# A nanobody against a NifU C-terminal domain

An aspartate on one of the target's helices holds a negative charge right beside a hydrophobic patch of valine, leucine and alanine. The target is a NIF system FeS cluster assembly NifU C-terminal domain-containing protein, and the binder is a 116-residue nanobody.

Target sequence: MNAPASSRTSSHDARAQRLERIREVVDARVRPDLNADGGDVEVVGIDEDDIVQIRLLGACQGCVSSVHTTTMLVEKAVKAEVPEVRFLEAIP

Starting binder: QLQLVESGGGLVQAGGSLRLSCTASGSAAVMGWFRQGPGKEREFVAVITIDDGSTYYVDSVKGRFTISRDNAKNTLYLQMNSLKSEDTAVYYCAASRREYSGFSYWGKGTRVTVSS

Predicted starting complex, target first:
Amino acid sequence: MNAPASSRTSSHDARAQRLERIREVVDARVRPDLNADGGDVEVVGIDEDDIVQIRLLGACQGCVSSVHTTTMLVEKAVKAEVPEVRFLEAIP
Amino acid sequence: QLQLVESGGGLVQAGGSLRLSCTASGSAAVMGWFRQGPGKEREFVAVITIDDGSTYYVDSVKGRFTISRDNAKNTLYLQMNSLKSEDTAVYYCAASRREYSGFSYWGKGTRVTVSS
């Protein structure tokens, strides 16, 4: 009795496809707003738990307050297109 | 350009309720409430997206505070129930004309004091 073949390549491809969709959403819906105010955003990656890391860049007007709310709103936009995502977290 | 005027702050007993209002002079994509307690940094309380009415809250106020908006009056509300002494703060209305930008417009704040 052979052990079942792993589908790790398919899981890797699925995660890479999710990351691509996430970047498309962020590029289309989020980045223009941030760029208009002198900021930017980087989608750093997606891990095995479907948690997405982002980095908010540029001018830091009200950083503590804005980072939290911006991350929550970006998460809303991302989950609307990529429902597999569990949540977003902002990293330095 | 976009002006925000808060009202409704005051002195209230613990366990009590209070409703804050914020009238905006123009349209916004996102509006929210922030607060700054004595000796603390300003912290997020609640936010609402104008296009679809989605709401988000800091964990410490979930189930006690409700953000809402009257589109016809261009007025934002914060209903605060079951108030605790830790809710004592100056509450600020905030707004953005873009959904994913940080908040660029702020009111002068309204003081809420919760006494035990």
């Amino acid at each position: 009795m052979n052990a079942p073949a792993s589908s790790r390549t398919s899981s890797h491809d699925a995660r890479a496809q999710r990351l691509e969709r996430i970047r498309e959403v962020v590029d289309a819906r989020v980045r223009p707003d941030l760029n208009a105010d002198g900021g930017d955003v980087e989608v750093v990656g997606i891990d095995e738990d479907d948690i997405v890391q982002i980095r908010l860049l540029g001018a830091c007007q009200g950083c503590v307050s804005s980072v939290h709310t911006t991350t929550m709103l970006v998460e809303k936009a991302v989950k609307a297109e990529v429902p597999e995502v569990r949540f977003l977290e902002a990293i330095p | 350009q976009l002006q925000l005027v808060e009202s409704g702050g005051g002195l209230v007993q613990a366990g009590g309720s209070l409703r804050l209002s914020c009238t905006a002079s123009g349209s916004a994509a996102v509006m929210g409430w922030f607060r700054q307690g004595p000796g603390k940094e300003r912290e997020f309380v609640a936010v609402i997206t104008i296009d679809d009415g989605s709401t988000y809250y800091v964990d410490s106020v979930k189930g006690r505070f409700t953000i809402s908006r009257d589109n016809a009056k261009n007025t934002l509300y914060l209903q605060m129930n079951s108030l605790k002494s830790e809710d004592t703060a100056v509450y600020y209305c905030a707004a953005s004309r873009r959904e994913y930008s940080g908040f660029s417009y702020w009111g002068k704040g309204t003081r809420v004091t919760v006494s035990s």

Numbering is sequential along each chain and follows no antibody scheme. That aspartate is Asp33, and the binder's long loop meets it through residues 98 to 101. None of these binders has been made or tested; every structure and outcome is computed. Each variant is compared with the working design, the best one so far.

## The long loop and its neighbours

What does G102P do to predicted binding? Positive. The binder's Gly102 only grazes target Asp37, Ser66 and Thr70, whereas proline rests against target Cys60. Its ring adds nonpolar surface and restricts the backbone, so it may both fill space and steady the loop. G102P enters the working design.

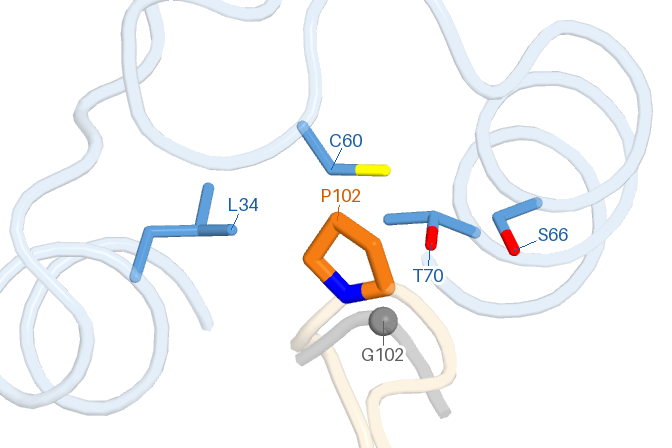
G102P beside target Leu34, Cys60, Ser66 and Thr70, with the old residue gray, the new one orange and the target blue. Dashes in these pictures mark polar contacts in a single prediction; a bond that most other predictions lack is treated as absent in the text.

Is the nanobody a worse binder after V30I and F103H? Yes, it is predicted to bind far worse. Binder residue 30 touches target Leu73 either way. Binder Phe103 lies against target Thr69 and makes a backbone hydrogen bond to Ser66, while histidine gives up both for contact with Asp37. A more polar ring may suit this spot poorly, but the two changes cannot be separated, and neither is kept.

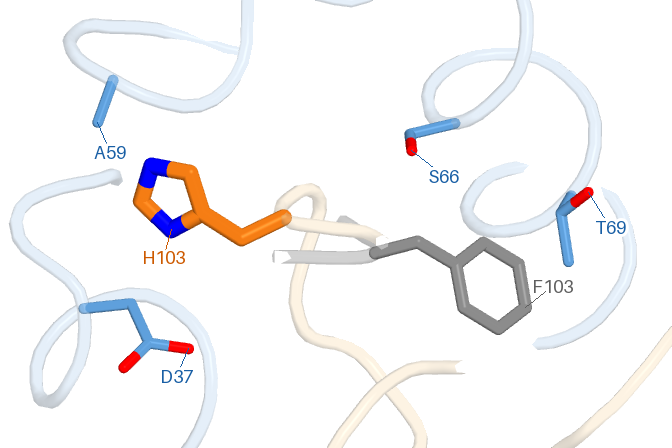
F103H with target Asp37, Ala59, Ser66 and Thr69.

## Around the target's Asp33 and Lys76

Would you keep the variant with D52N and R98I, or drop it? Drop it; predicted binding suffers badly. In the working design, binder Asp52 forms a salt bridge with target Lys76, and binder Arg98 forms one with target Asp37 while lying along Asp33 and Ala36. Both replacements are uncharged. Losing those pairings is a plausible cause, though the variant has no reliable placement on the target to inspect.

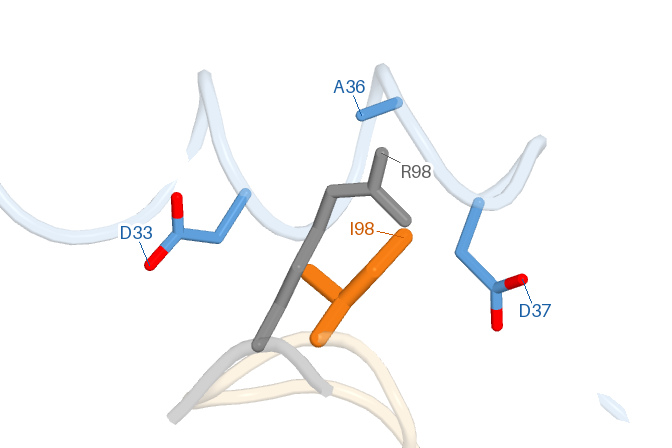
R98I with target Asp33, Ala36 and Asp37.

How does Y100L affect recognition of the target? Predicted recognition suffers greatly. The binder's Tyr100 nestles among target Arg29, Val30, Asp33, Leu73, Val74 and Ala77, with a backbone hydrogen bond to Asp33. With leucine, no convincing bound arrangement emerges. Leucine is hydrophobic but lacks the broad, flat ring that probably bridges these helices. Tyrosine stays.

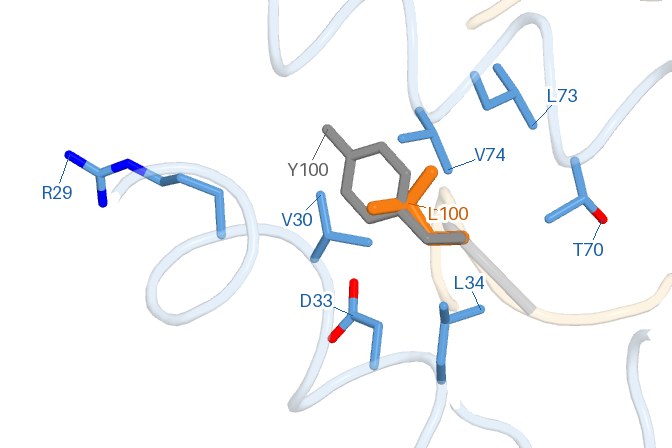
Y100L among target Arg29, Val30, Asp33, Leu73 and Val74.

What is the expected effect of D52Q on binding? Negative. Binder Asp52 pairs with target Lys76, but the longer, neutral glutamine finds no lasting partner, and the nanobody sits differently on the target. The acidic side chain may therefore help set the binder's orientation, and the working design retains it.

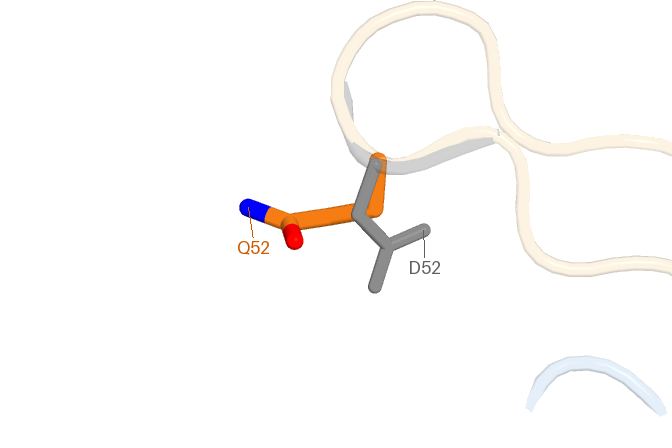
D52Q with the old binder laid onto the new pose and no target residue near enough to draw.

## Along the helix bearing Thr69 and Leu73

Do V47A and F103N make a worse binder than the working design? Yes, modelled binding is much weaker. Binder Val47 and Phe103 both lean on target Thr69. Alanine makes no stable contact, and asparagine only skims target Asp37, Ala59 and Ser66. Stripping hydrophobic bulk from around Thr69 seems to outweigh new contacts made by binder Pro102 and Trp106. Both changes are discarded.

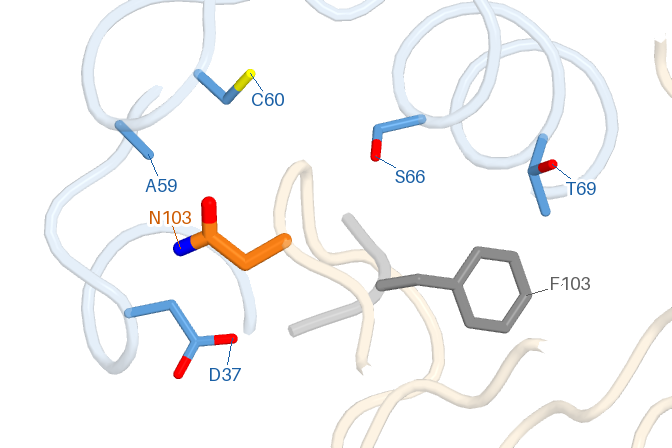
F103N with target Asp37, Ala59, Cys60, Ser66 and Thr69.

Should the variant with V30F and E99R be kept or dropped? Dropped; computed binding falls steeply. Beforehand, binder Val30 touches target Leu73, and the backbone of binder Glu99 hydrogen-bonds to target Asp33. Afterwards the complex is too uncertain to read. Phenylalanine could crowd Leu73, or arginine could be repelled by the target's Lys76, but this pair cannot tell us which matters.

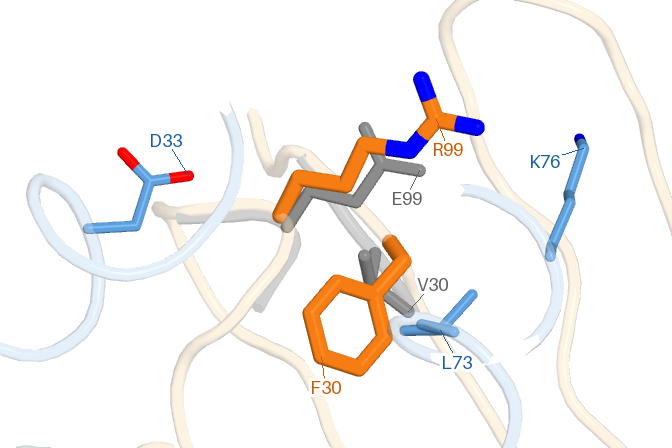
E99R and V30F with target Asp33, Leu73 and Lys76.

What happens to recognition with T49W? It is predicted to suffer. Binder Thr49 scarcely reaches target Leu73 and Lys76, and tryptophan presses against both. However, binder Val30 and Tyr56 lose Leu73, and binder Ser54 loses its hydrogen bond to Lys76. Despite some gains nearby, the large ring appears to win its place at its neighbours' expense, and it is not adopted.

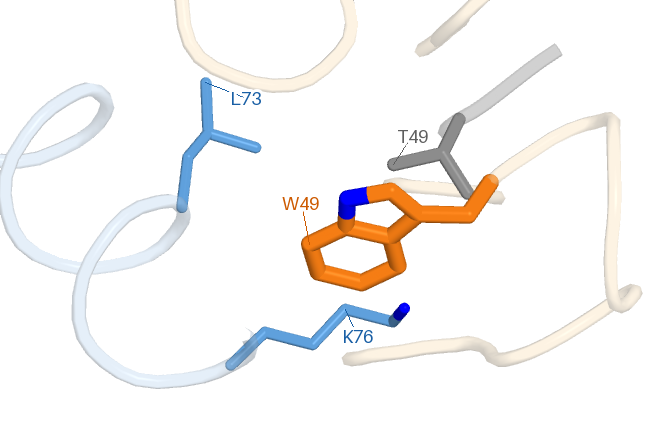
T49W with target Leu73 and Lys76.

What is the joint effect of T49V and Y100F on modelled binding? Positive. Binder residue 49 remains marginal, with valine just brushing target Leu73. Binder Phe100 preserves all of tyrosine's contacts, suggesting that the hydroxyl is dispensable. Each change removes a hydroxyl near a hydrophobic patch, which may make burial easier, but the contacts do not explain the gain. Both are carried forward.

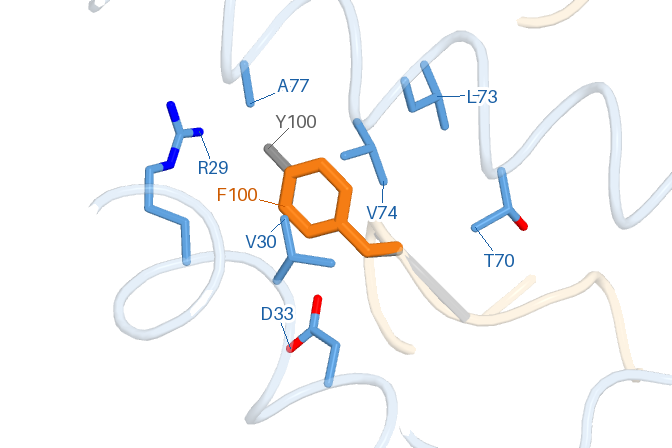
Y100F among target Arg29, Val30, Asp33, Leu73, Val74 and Ala77.

Does the nanobody bind worse after E99L and F103L? No, it is predicted to bind better. Binder residue 99 keeps its backbone hydrogen bond to target Asp33, and binder residue 103 keeps its contacts with target Ser66 and Thr69. These unchanged contacts offer no explanation. Removing a negative charge near Asp33 could help, as could a smaller hydrophobic side chain at 103. Both leucines join the working design.

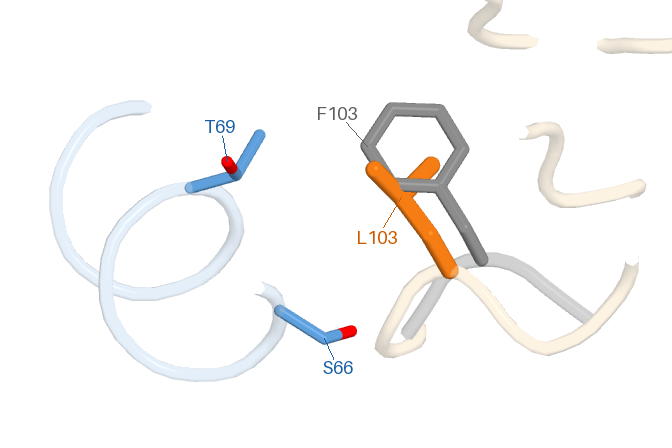
F103L with target Ser66 and Thr69.

Would you keep or drop V47W? Drop it; binding is expected to weaken sharply. Binder Val47 touches target Thr69, and tryptophan extends that reach to Met72 and Leu73. Meanwhile, binder Val30 loses target Leu73, and binder Tyr56 loses both Leu73 and Lys76. As at position 49, a bulky ring seems to disturb an existing fit along the helix.

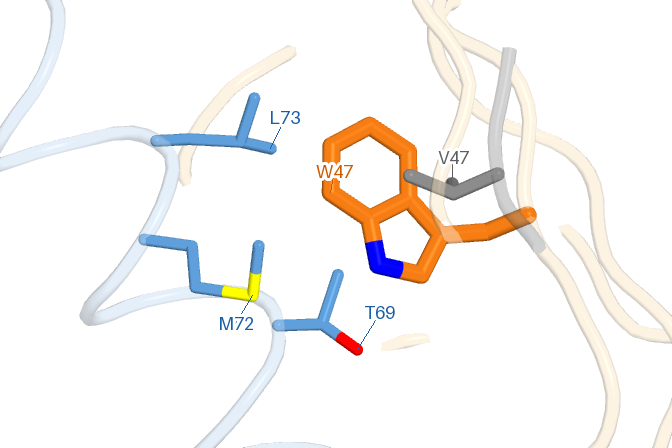
V47W with target Thr69, Met72 and Leu73.

## The long loop, between the target's Asp33 and Ser66

How do R98F and P102S affect recognition? It looks essentially the same in the prediction. Binder Phe98 lies along target Asp33 and Ala36 as arginine does, but cannot form the salt bridge to Asp37. Binder Pro102, by now resting on target Leu34, gives way to a serine with only glancing contacts. Gains elsewhere, such as binder Leu103 against target Ser66, may compensate. The working design is unchanged.

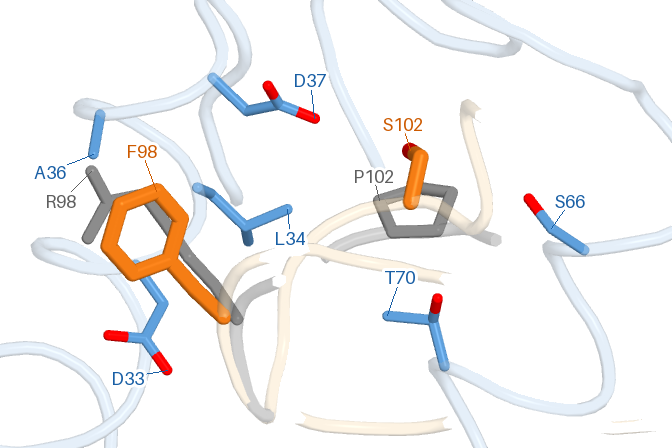
R98F and P102S with target Asp33, Leu34, Ala36, Asp37, Ser66 and Thr70.

Which word describes the predicted effect of S104F on binding? Positive. Binder Ser104 hardly meets target Gln61, while phenylalanine settles against Ser66 and Thr69. Binder Pro102 also gains contact and a backbone hydrogen bond with Ser66, although binder Val30 and Val47 let go of the helix. The ring probably covers surface that serine leaves open and helps reseat the loop. S104F is kept.

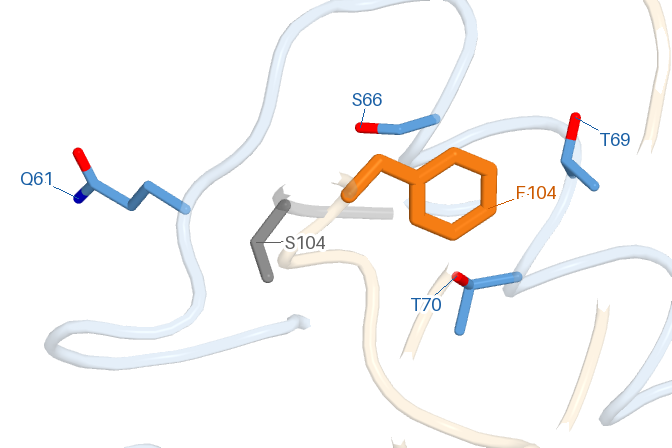
S104F with target Gln61, Ser66, Thr69 and Thr70.

Is the P102G variant a worse binder than the working design? Yes, by a wide predicted margin. Binder Pro102 now fits against target Cys60, Ser66, Val67 and Thr70, with its backbone bonded to Ser66. Glycine loses that hydrogen bond and makes only faint contact. This mirrors G102P and supports a role for proline's shape and stiffness, so proline remains.

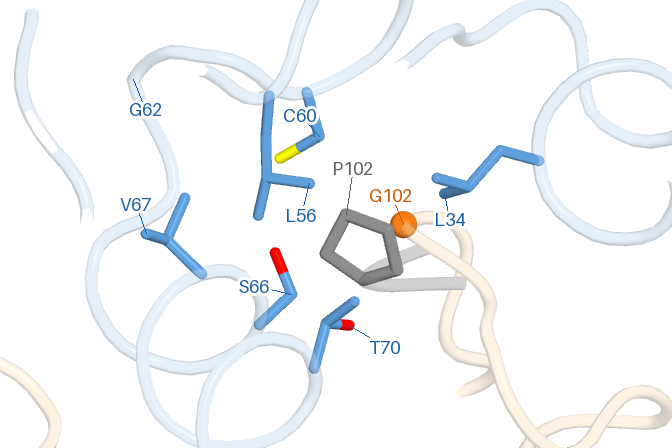
P102G with target Leu34, Cys60, Ser66, Val67 and Thr70.

Is F100N a change to keep or to drop? One to drop; modelled binding suffers heavily. Asparagine at binder position 100 still meets target Val30 and Asp33, and even adds a hydrogen bond to the backbone of Arg29. Unlike phenylalanine, it misses target Leu73, Val74 and Ala77. The extra polar bond apparently cannot replace hydrophobic contact across both helices.

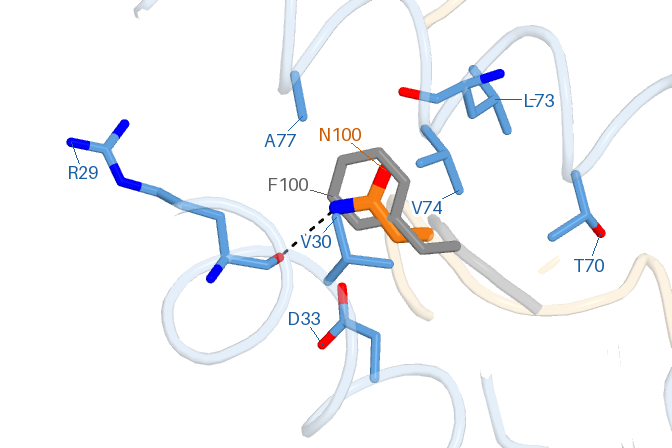
F100N among target Arg29, Val30, Asp33, Leu73, Val74 and Ala77.

What do F100L and F104Y mean for recognition? It is predicted to deteriorate severely. Binder Leu100 keeps much of the ring's footprint but loses target Arg29 and Ala77. Binder residue 104, as tyrosine, leaves target Ser66 and Thr69 for Asp37, Ala59 and Cys60, and binder Arg98 loses its salt bridge. Y100L makes the leucine a suspect, though the tyrosine may contribute too. Neither is retained.

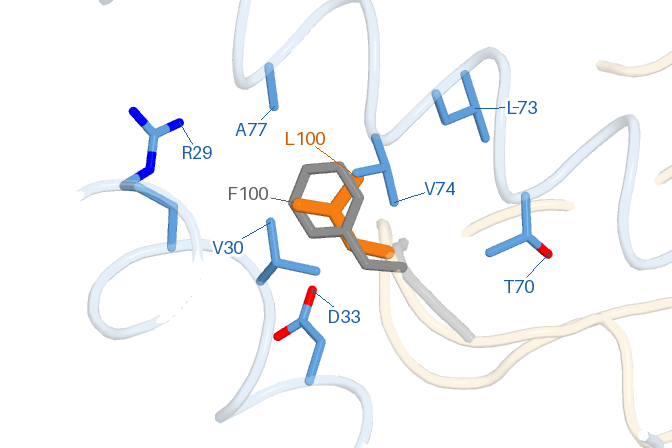
F100L among target Arg29, Val30, Asp33, Leu73, Val74 and Ala77.

What is the computed effect of L103F on binding, in brief? Strongly negative. Binder Leu103 now rests on target Asp37, whereas phenylalanine returns to Ser66 and Thr69. Binder Pro102 loses its hold on Ser66, and binder Ser101 loses its backbone hydrogen bond to target Thr70. Adjacent rings at 103 and 104 may compete for the same surface, so a residue that fits earlier can be costly once its neighbours change. Leucine stays.

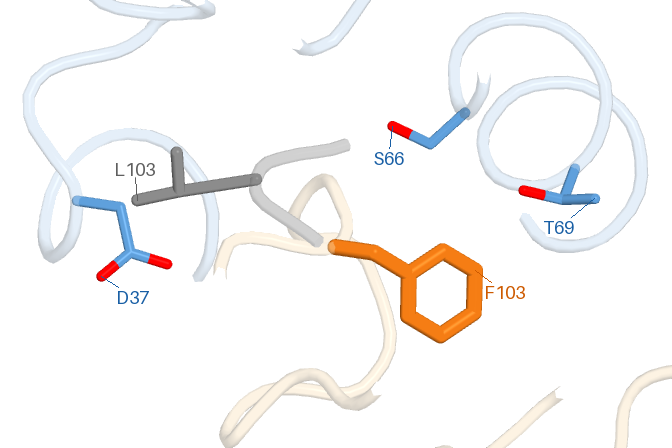
L103F with target Asp37, Ser66 and Thr69.

## The whole interface

The best design overall combines T49V, E99L, Y100F, G102P, F103L and S104F. It is predicted to bind far better than the starting nanobody, and its interface is modelled with confidence.

Final binder: QLQLVESGGGLVQAGGSLRLSCTASGSAAVMGWFRQGPGKEREFVAVIVIDDGSTYYVDSVKGRFTISRDNAKNTLYLQMNSLKSEDTAVYYCAASRRLFSPLFYWGKGTRVTVSS

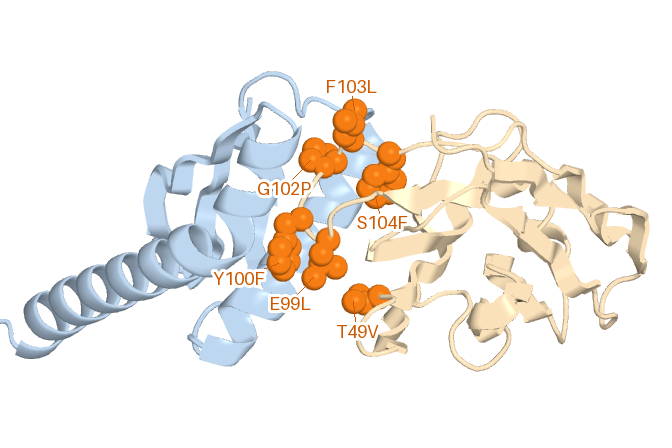
The final complex, with the target pale blue, the binder pale orange and side chains that differ from the start as orange spheres.

The predictions favor an aromatic ring at binder position 100, spanning the target from Val30 and Asp33 to Leu73, Val74 and Ala77. Phenylalanine or tyrosine serves, while leucine and asparagine do poorly. They also favor proline at 102 against target Cys60 and Ser66, phenylalanine at 104 against Ser66 and Thr69, and leucine between them.

Around this core, binder Leu99 and Phe100 hydrogen-bond to target Asp33 through their backbones, and binder Arg98 and Ser101 engage target Asp37, although the arginine's salt bridge appears dispensable in one paired variant. At binder position 52, aspartate is preferred to glutamine, even though its bridge to target Lys76 is absent from the final model. Binder Phe34, Phe44 and Tyr56 line the target helix from Ser65 to Lys76, but no variant changes them.

The predictions favor compact side chains such as valine at binder positions 47 and 49, and argue against tryptophan there, glycine at 102, and phenylalanine at 103 beside Phe104. Polar residues at 103 and arginine at 99 also look unfavorable, with the caution that each appears only alongside another change.